# Stepwise substitution of a minibinder against UPF0102 protein GX402_05815

The starting design was a helical minibinder of 67 residues, modeled against UPF0102 protein GX402_05815 from a Bacteroidales bacterium. All structures here were computed, so every effect on binding is a prediction and none is a measurement.

Target sequence: MFKNTNKEIGDLGEKIAGKYLISKGYEIVGQNIRWKKYEIDLIIKKDDWLIFVEVKTRKMGAYIPAIESINKNKLQAMSNFADNYIKEIDWNGNIRFDAVIISYSYLTPPIIKHIENLSIE

Starting binder sequence: DESLASRILDAYLALKTKEAAKRFLRARKREVQRAKDAGDDELFRSLLRALLWSEGHFAAVHGEPFQ

This is the structural model for those sequences.
């Protein structure tokens, strides 16, 4: 019936992504933070790593999207955000870009996949 | 403003032990079945969504599906 579930599904996805990362020992230090035209879904921290996370919720169809579908433009935007963020907090440790892919349907539990250290191309 | 599914997921995500999570999910399974039996489609869909998303998190964190 409802055709606007994309927003609700995205909100659910961000919630479980955050809690999943906490369960794996990460600390959430930022959520839905904007700077200029850039936005980061989650900023997490573990040991000497500051990690910028893209959360993607996608409907299951015949396939589950591959990690390689992370857009080069999106990764560059994340990097631009990160450059400003690390200066503002005087971060001198390591940085990393990750994705959490949540693949859902309406009849089965979603699958959560954490992909560390995104690479361009 | 938050949907029922979102509020139930929040309650699930606040649980601190695997055993508490299992008890919570068993109760939610019973609620889904009762809503289905009662023909309350809106409630059924909301409860089912909350259950499925909680189960997905459970499986990811514990490495096994909730049963």
């Amino acid at each position: 019936m409802f055709k606007n579930t994309n927003k609700e599904i995205g909100d659910l996805g961000e919630k479980i992504a955050g809690k999943y990362l906490i369960s794996k020992g990460y600390e959430i230090v930022g959520q839905n933070i904007r700077w200029k035209k850039y936005e980061i879904d989650l900023i997490i921290k573990k040991d000497d790593w500051l990690i910028f996370v893209e959360v993607k919720t996608r409907k299951m169809g015949a396939y589950i999207p591959a990690i390689e579908s992370i857009n080069k433009n999106k990764l560059q935007a994340m990097s631009n955000f990160a450059d400003n963020y690390i200066k503002e907090i005087d971060w001198n440790g390591n940085i990393r870009f990750d994705a959490v892919i949540i693949s859902y349907s309406y009849l089965t539990p979603p699958i959560i996949k954490h992909i560390e250290n995104l690479s361009i191309e | 403003d938050e949907s029922l599914a979102s509020r139930i997921l929040d309650a699930y995500l606040a649980l601190k032990t695997k055993e508490a999570a299992k008890r919570f999910l068993r109760a939610r399974k019973r609620e889904v079945q009762r809503a289905k039996d009662a023909g309350d489609d809106e409630l059924f869909r909301s409860l089912l969504r909350a259950l499925l998303w909680s189960e997905g998190h459970f499986a990811a964190v514990h490495g096994e599906p909730f049963q």

The binder lay against a target helix through its own first and third helices. On the N-terminal side, binder E2, S3, S6 and D10 made polar contacts with target E8 or K15, while binder L9 and L13 lay along target L12, K15, I16 and K19. The binder's third helix, from R49 to V61, followed the same target helix and also reached the neighboring strands and loop, between target I102 and I112.

Each step tested one binder substitution against the reference, meaning the best design up to that point.

## 1. D10N

Binder D10, in the first helix, rested against target K15 and formed a salt bridge with it. Replacement with asparagine was predicted to destabilize the complex, and the reference was unchanged. N10 still touched K15, but the salt bridge was gone, as was the contact between binder R49 and target I9. The neutral amide probably offered the lysine no effective polar bond in exchange.

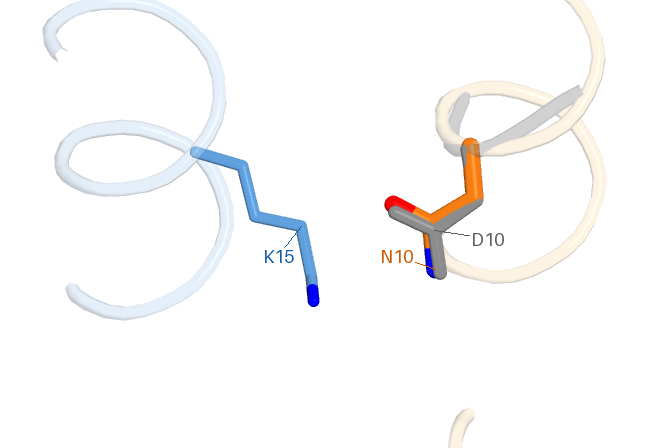
Close-up of D10N near target K15, with the old side chain in gray, the new one in orange and target residues in blue. Throughout, dashed lines are the polar contacts of just the one model drawn; the description keeps to bonds found in a majority of the models.

## 2. E55M

In the third helix, binder E55 lay against P109 in the target loop. Methionine here was predicted to be beneficial, and the variant became the reference. M55 touched the same proline, so the gain probably came from chemistry: a nonpolar side chain suits a proline ring better than a carboxylate, which is costly to shield from water.

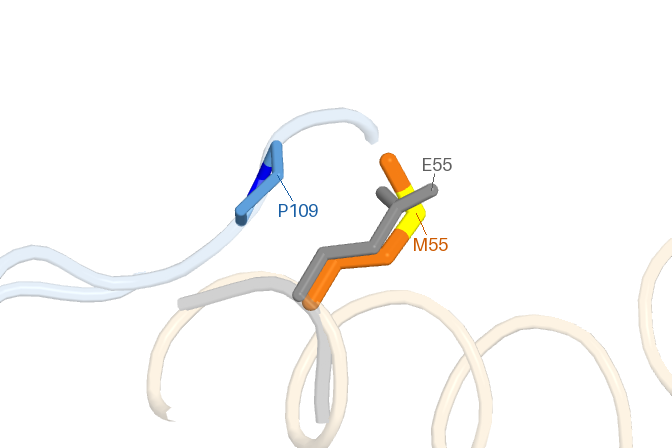
Close-up of E55M with target P109.

## 3. A60M

Binder A60, further along the third helix, sat against target Y20 and I112. Changing it to methionine was predicted to be strongly deleterious and was not retained. M60 reached both residues, but binder H57 lost target Y20 and binder V61 lost target S23. The longer side chain probably pushed this part of the helix away from the target.

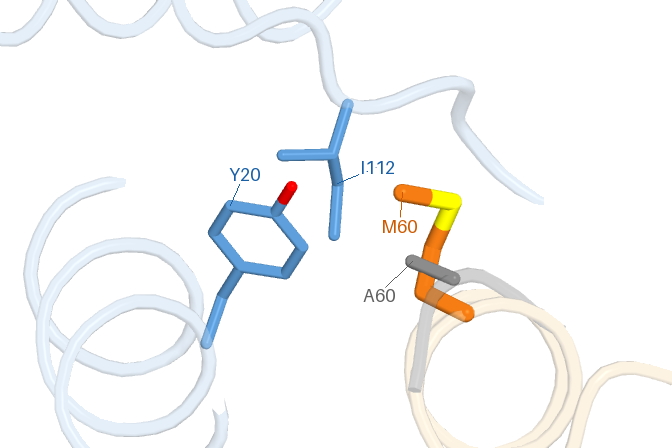
Close-up of A60M with target Y20 and I112.

## 4. E42D

Binder E42, early in the third helix, had no persistent contact with the target. Shortening it to aspartate was predicted to be neutral, so the reference stood. D42 was equally uninvolved, as expected for a conservative change outside the interface.

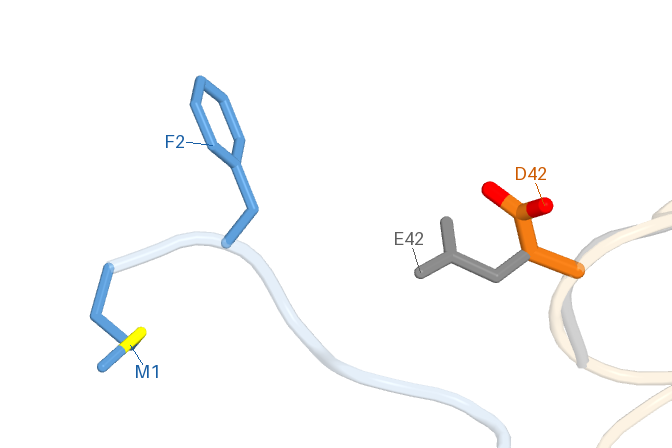
Close-up of E42D with target M1 and F2.

## 5. E42G

The same noncontacting glutamate was next replaced with glycine. No appreciable change in binding was predicted, and E42 was kept. G42 made no lasting target contact either. Although glycine generally weakens helices, neither the side chain nor its charge appeared to matter here.

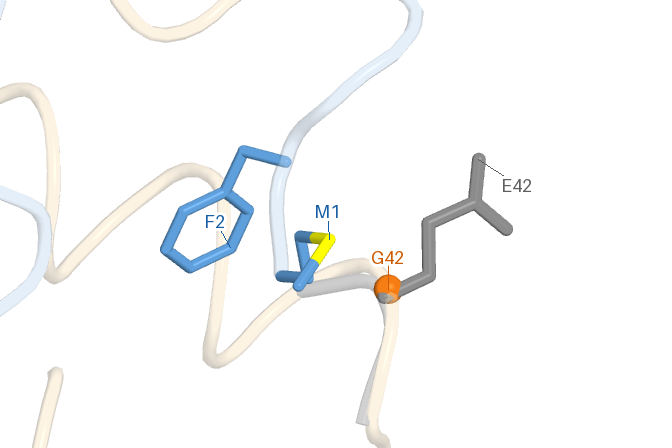
Close-up of E42G with target M1 and F2.

## 6. A60P

Proline was substituted for binder A60, the helical residue facing target Y20 and I112. This was predicted to destabilize the complex severely and was discarded. The variant could not be placed reliably on the target, so no contacts could be assigned. Proline lacks the backbone amide hydrogen needed within a helix and may have distorted this segment.

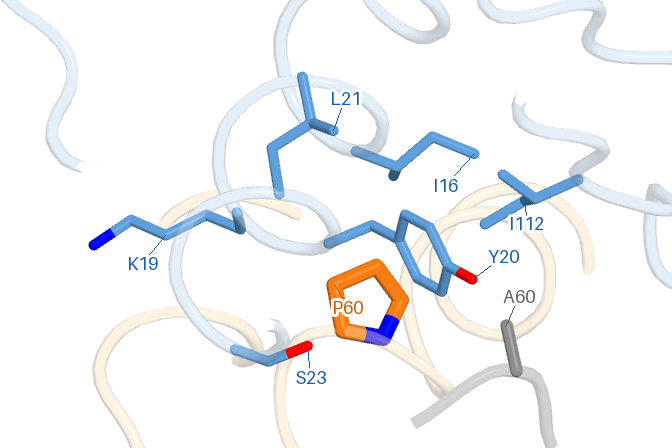
Close-up of A60P, superimposed on the reference pose, with target residues including Y20, S23 and I112.

## 7. L52M

Binder L52, in the third helix, nestled against target loop residues L107, T108 and P109. Its exchange for methionine was predicted to be deleterious, leaving the reference in place. M52 retained these partners, while binder H57 lost touch with target K19 and Y20. The contacts did not clearly explain the result, although branched leucine may have fitted the loop better than flexible methionine.

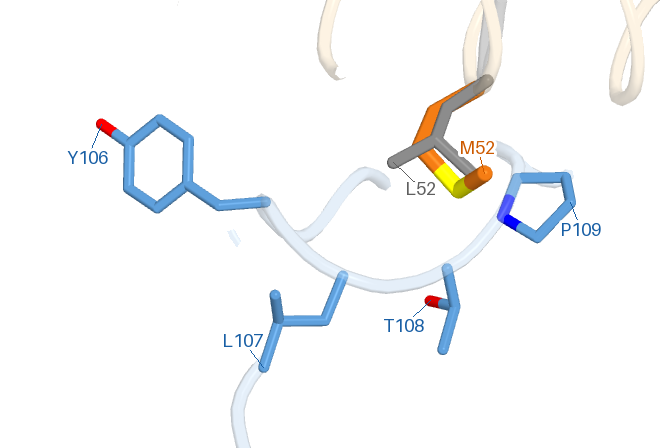
Close-up of L52M with target Y106, L107, T108 and P109.

## 8. A5L

Binder A5, near the start of the first helix, only grazed target E8 and L12. With leucine in its place, a large destabilization was predicted, and the substitution was dropped. L5 engaged target L12, but binder E2 lost its salt bridge to target K15, and binder S3 lost all contact with target E8, including its hydrogen bond. The added bulk probably displaced the binder's N-terminus.

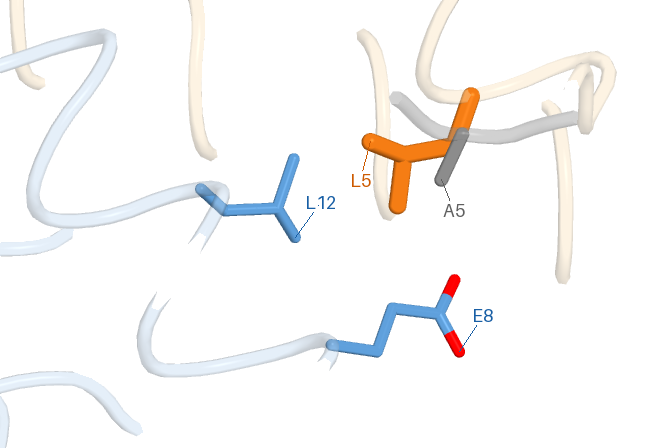
Close-up of A5L with target E8 and L12.

## 9. L9K

From the first helix, binder L9 contacted target L12, K15 and I16. Lysine at this position was predicted to be highly deleterious and was not carried forward. Modeling gave no dependable binding arrangement. In the reference geometry, the new positive charge would have faced a hydrophobic patch next to target K15, making both desolvation and repulsion plausible causes.

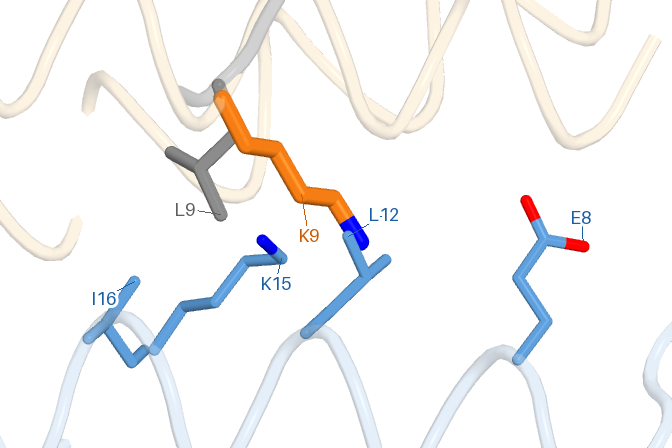
Close-up of L9K, superimposed on the reference pose, with target E8, L12, K15 and I16.

## 10. L52T

Binder L52, which spanned target L107, T108 and P109, was changed to threonine. The change was predicted to destabilize the complex markedly, so leucine stayed. T52 reached only T108 and was probably too short and polar to cover the loop. Together with step 7, this suggested that both the reach and the shape of leucine mattered.

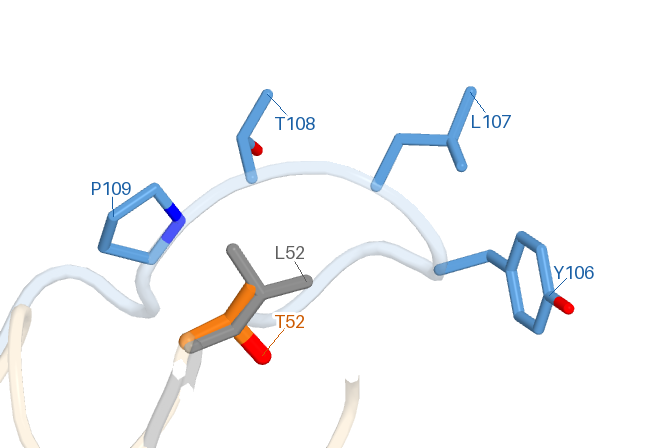
Close-up of L52T with target Y106, L107, T108 and P109.

## 11. W53F

Binder W53 occupied a largely hydrophobic pocket formed by target I9, L12, G13, I16, I102, Y104 and P110. Phenylalanine was predicted to stabilize the complex and joined M55 in the new reference. F53 kept L12, I16, Y104 and P110 but not the others, and the salt bridge from binder E2 to target K15 disappeared. These losses could not themselves account for a gain. The smaller ring may have fitted with less strain, and it avoided burying the polar indole nitrogen.

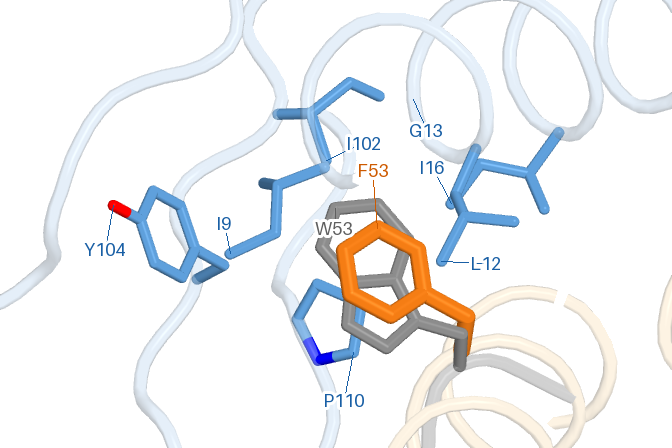
Close-up of W53F with target I9, L12, G13, I16, I102, Y104 and P110.

## 12. L9F

Binder L9, lying against target L12, K15 and I16, was enlarged to phenylalanine. The predicted effect was deleterious, and the reference was retained. F9 had the same partners, but the surrounding interface shifted. Binder E2 regained its salt bridge to target K15, and binder R49 and F53 picked up target I9. Meanwhile, binder L13 lost target K15, binder F53 lost target I16, and binder H57 lost target Y20. Although nonpolar, the ring was probably too bulky to fit without disturbing its neighbors.

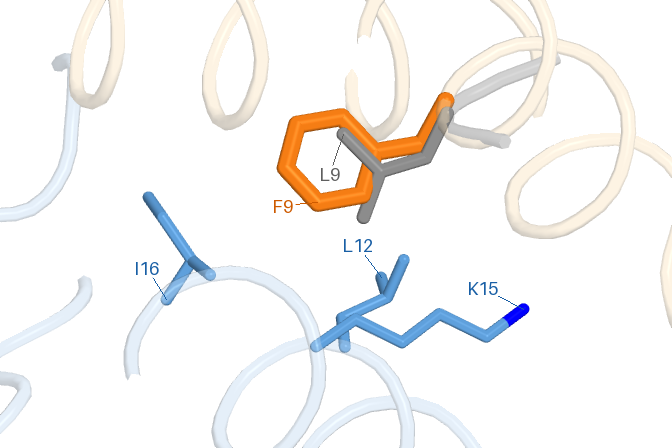
Close-up of L9F with target L12, K15 and I16.

## 13. E42D

Aspartate was tested again at binder E42, which in the current reference made marginal contact with target M1. The substitution was again predicted to be neutral and was not adopted. D42 had no stable target contact, suggesting that the brush with M1 contributed little.

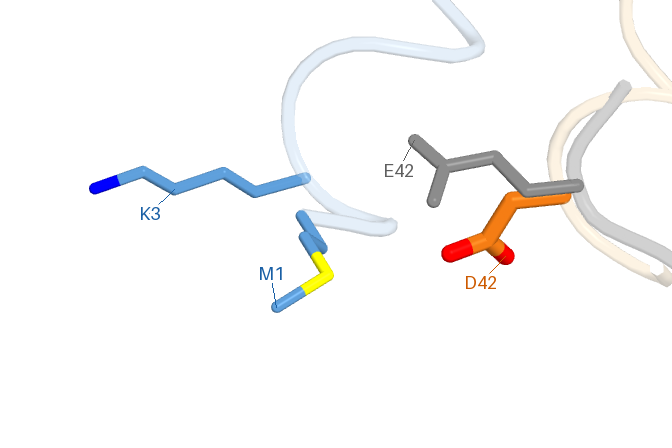
Close-up of E42D with target M1 and K3.

## 14. L13Q

Binder L13, in the first helix, lay along target K15 and K19. Introducing glutamine was predicted to destabilize the complex greatly, and leucine was kept. The variant's position on the target was too uncertain for its contacts to be read. Lysine has a long hydrocarbon stem beneath its charged tip, and leucine probably covered these stems in a way that a polar amide could not.

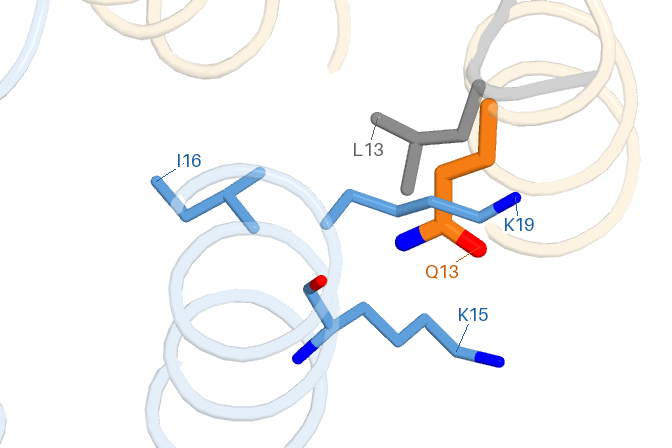
Close-up of L13Q, superimposed on the reference pose, with target K15, I16 and K19.

## 15. H57S

Binder H57, in the third helix, touched target I16, K19 and Y20. A serine here was predicted to be beneficial, and the variant, which also carried F53 and M55, became the reference. S57 contacted only I16, while binder R49 gained target I9. Removing the imidazole may have relieved crowding and let the helix settle against the target, although the contacts alone did not establish this.

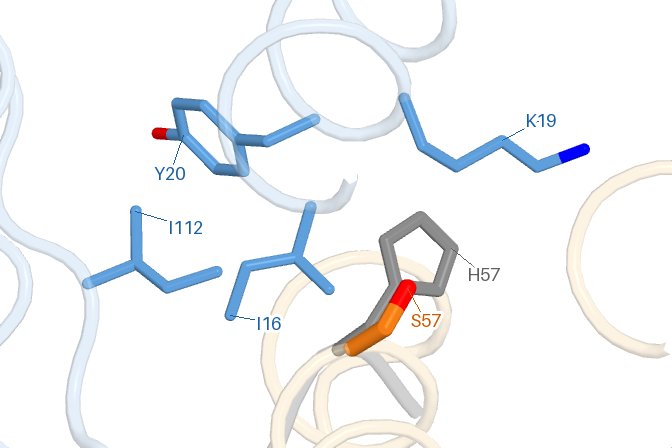
Close-up of H57S with target I16, K19, Y20 and I112.

## 16. R49K

Binder R49, also in the third helix, formed a salt bridge with target E8 and rested against target I9 and L12. Lysine was predicted to leave the stability of the complex essentially unchanged, so arginine remained. K49 preserved those interactions, lay against E8 and added a hydrogen bond to target N4. Either long, basic side chain apparently could serve, and the extra bond brought no evident benefit.

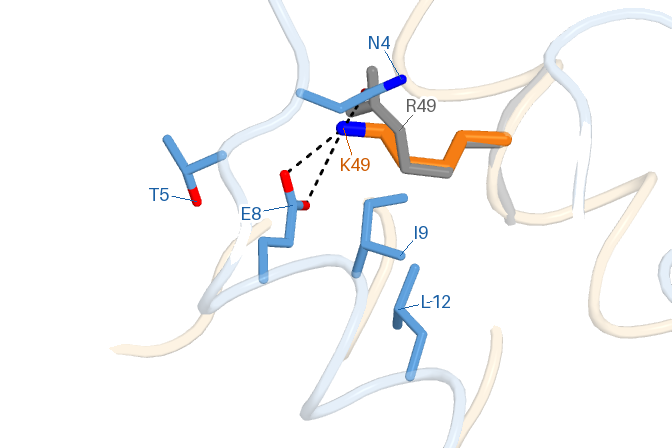
Close-up of R49K with target N4, T5, E8, I9 and L12.

## 17. D10S

Binder D10, the salt-bridge partner of target K15, was replaced with serine. The predicted effect was neutral, and the reference did not change. S10 formed a hydrogen bond with K15, and binder E2 recovered its salt bridge to the same lysine. Neither compensation accompanied D10N, which suggested that K15 needed a polar partner but not necessarily a charge at binder position 10.

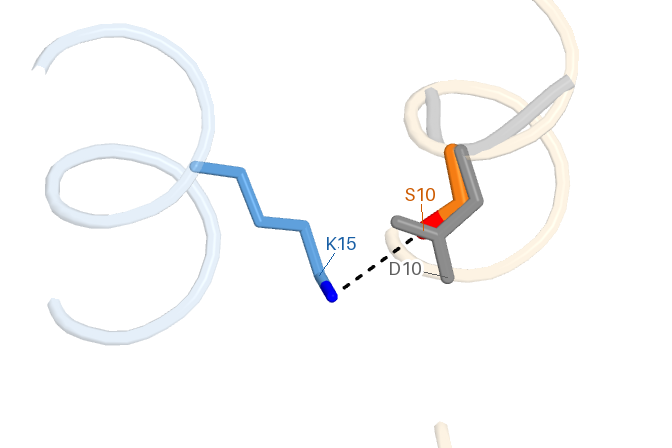
Close-up of D10S with target K15.

## Final design and features favored by the target

The best design overall was the reference established in step 15, carrying W53F, E55M and H57S, all in the third helix. It was predicted to form a much more stable complex than the starting design, and its interface was modeled with confidence.

Final binder sequence: DESLASRILDAYLALKTKEAAKRFLRARKREVQRAKDAGDDELFRSLLRALLFSMGSFAAVHGEPFQ

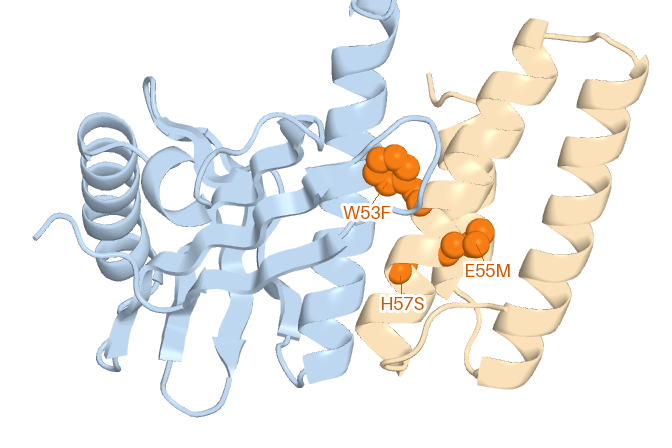
The whole final complex, with the target in pale blue, the binder in pale orange and side chains that differ from the start as orange spheres.

The predictions favored a hydrophobic interface built from closely fitted side chains. Leucine suited binder positions 9 and 13, along target L12, K15, I16 and K19, and position 52, against the target loop from L107 to P109. Phenylalanine was preferred to tryptophan at binder position 53, among target I9, L12, I16, Y104 and P110, and methionine to glutamate at position 55, beside target P109. Small residues were favored where the binder approached the target helix closely: alanine at positions 5 and 60, and serine at 57.

Among the polar contacts, arginine or lysine at binder position 49 paired with target E8, and aspartate or serine at position 10 served target K15, whereas asparagine was disfavored. Binder position 42 tolerated both alternatives tried. The modeling argued against polar or charged replacements for the interface leucines, methionine at 52, added bulk at 5, 9 or 60, and proline at 60. On this target, predicted stability appeared to depend more on how well each side chain fitted than on how many residues it touched.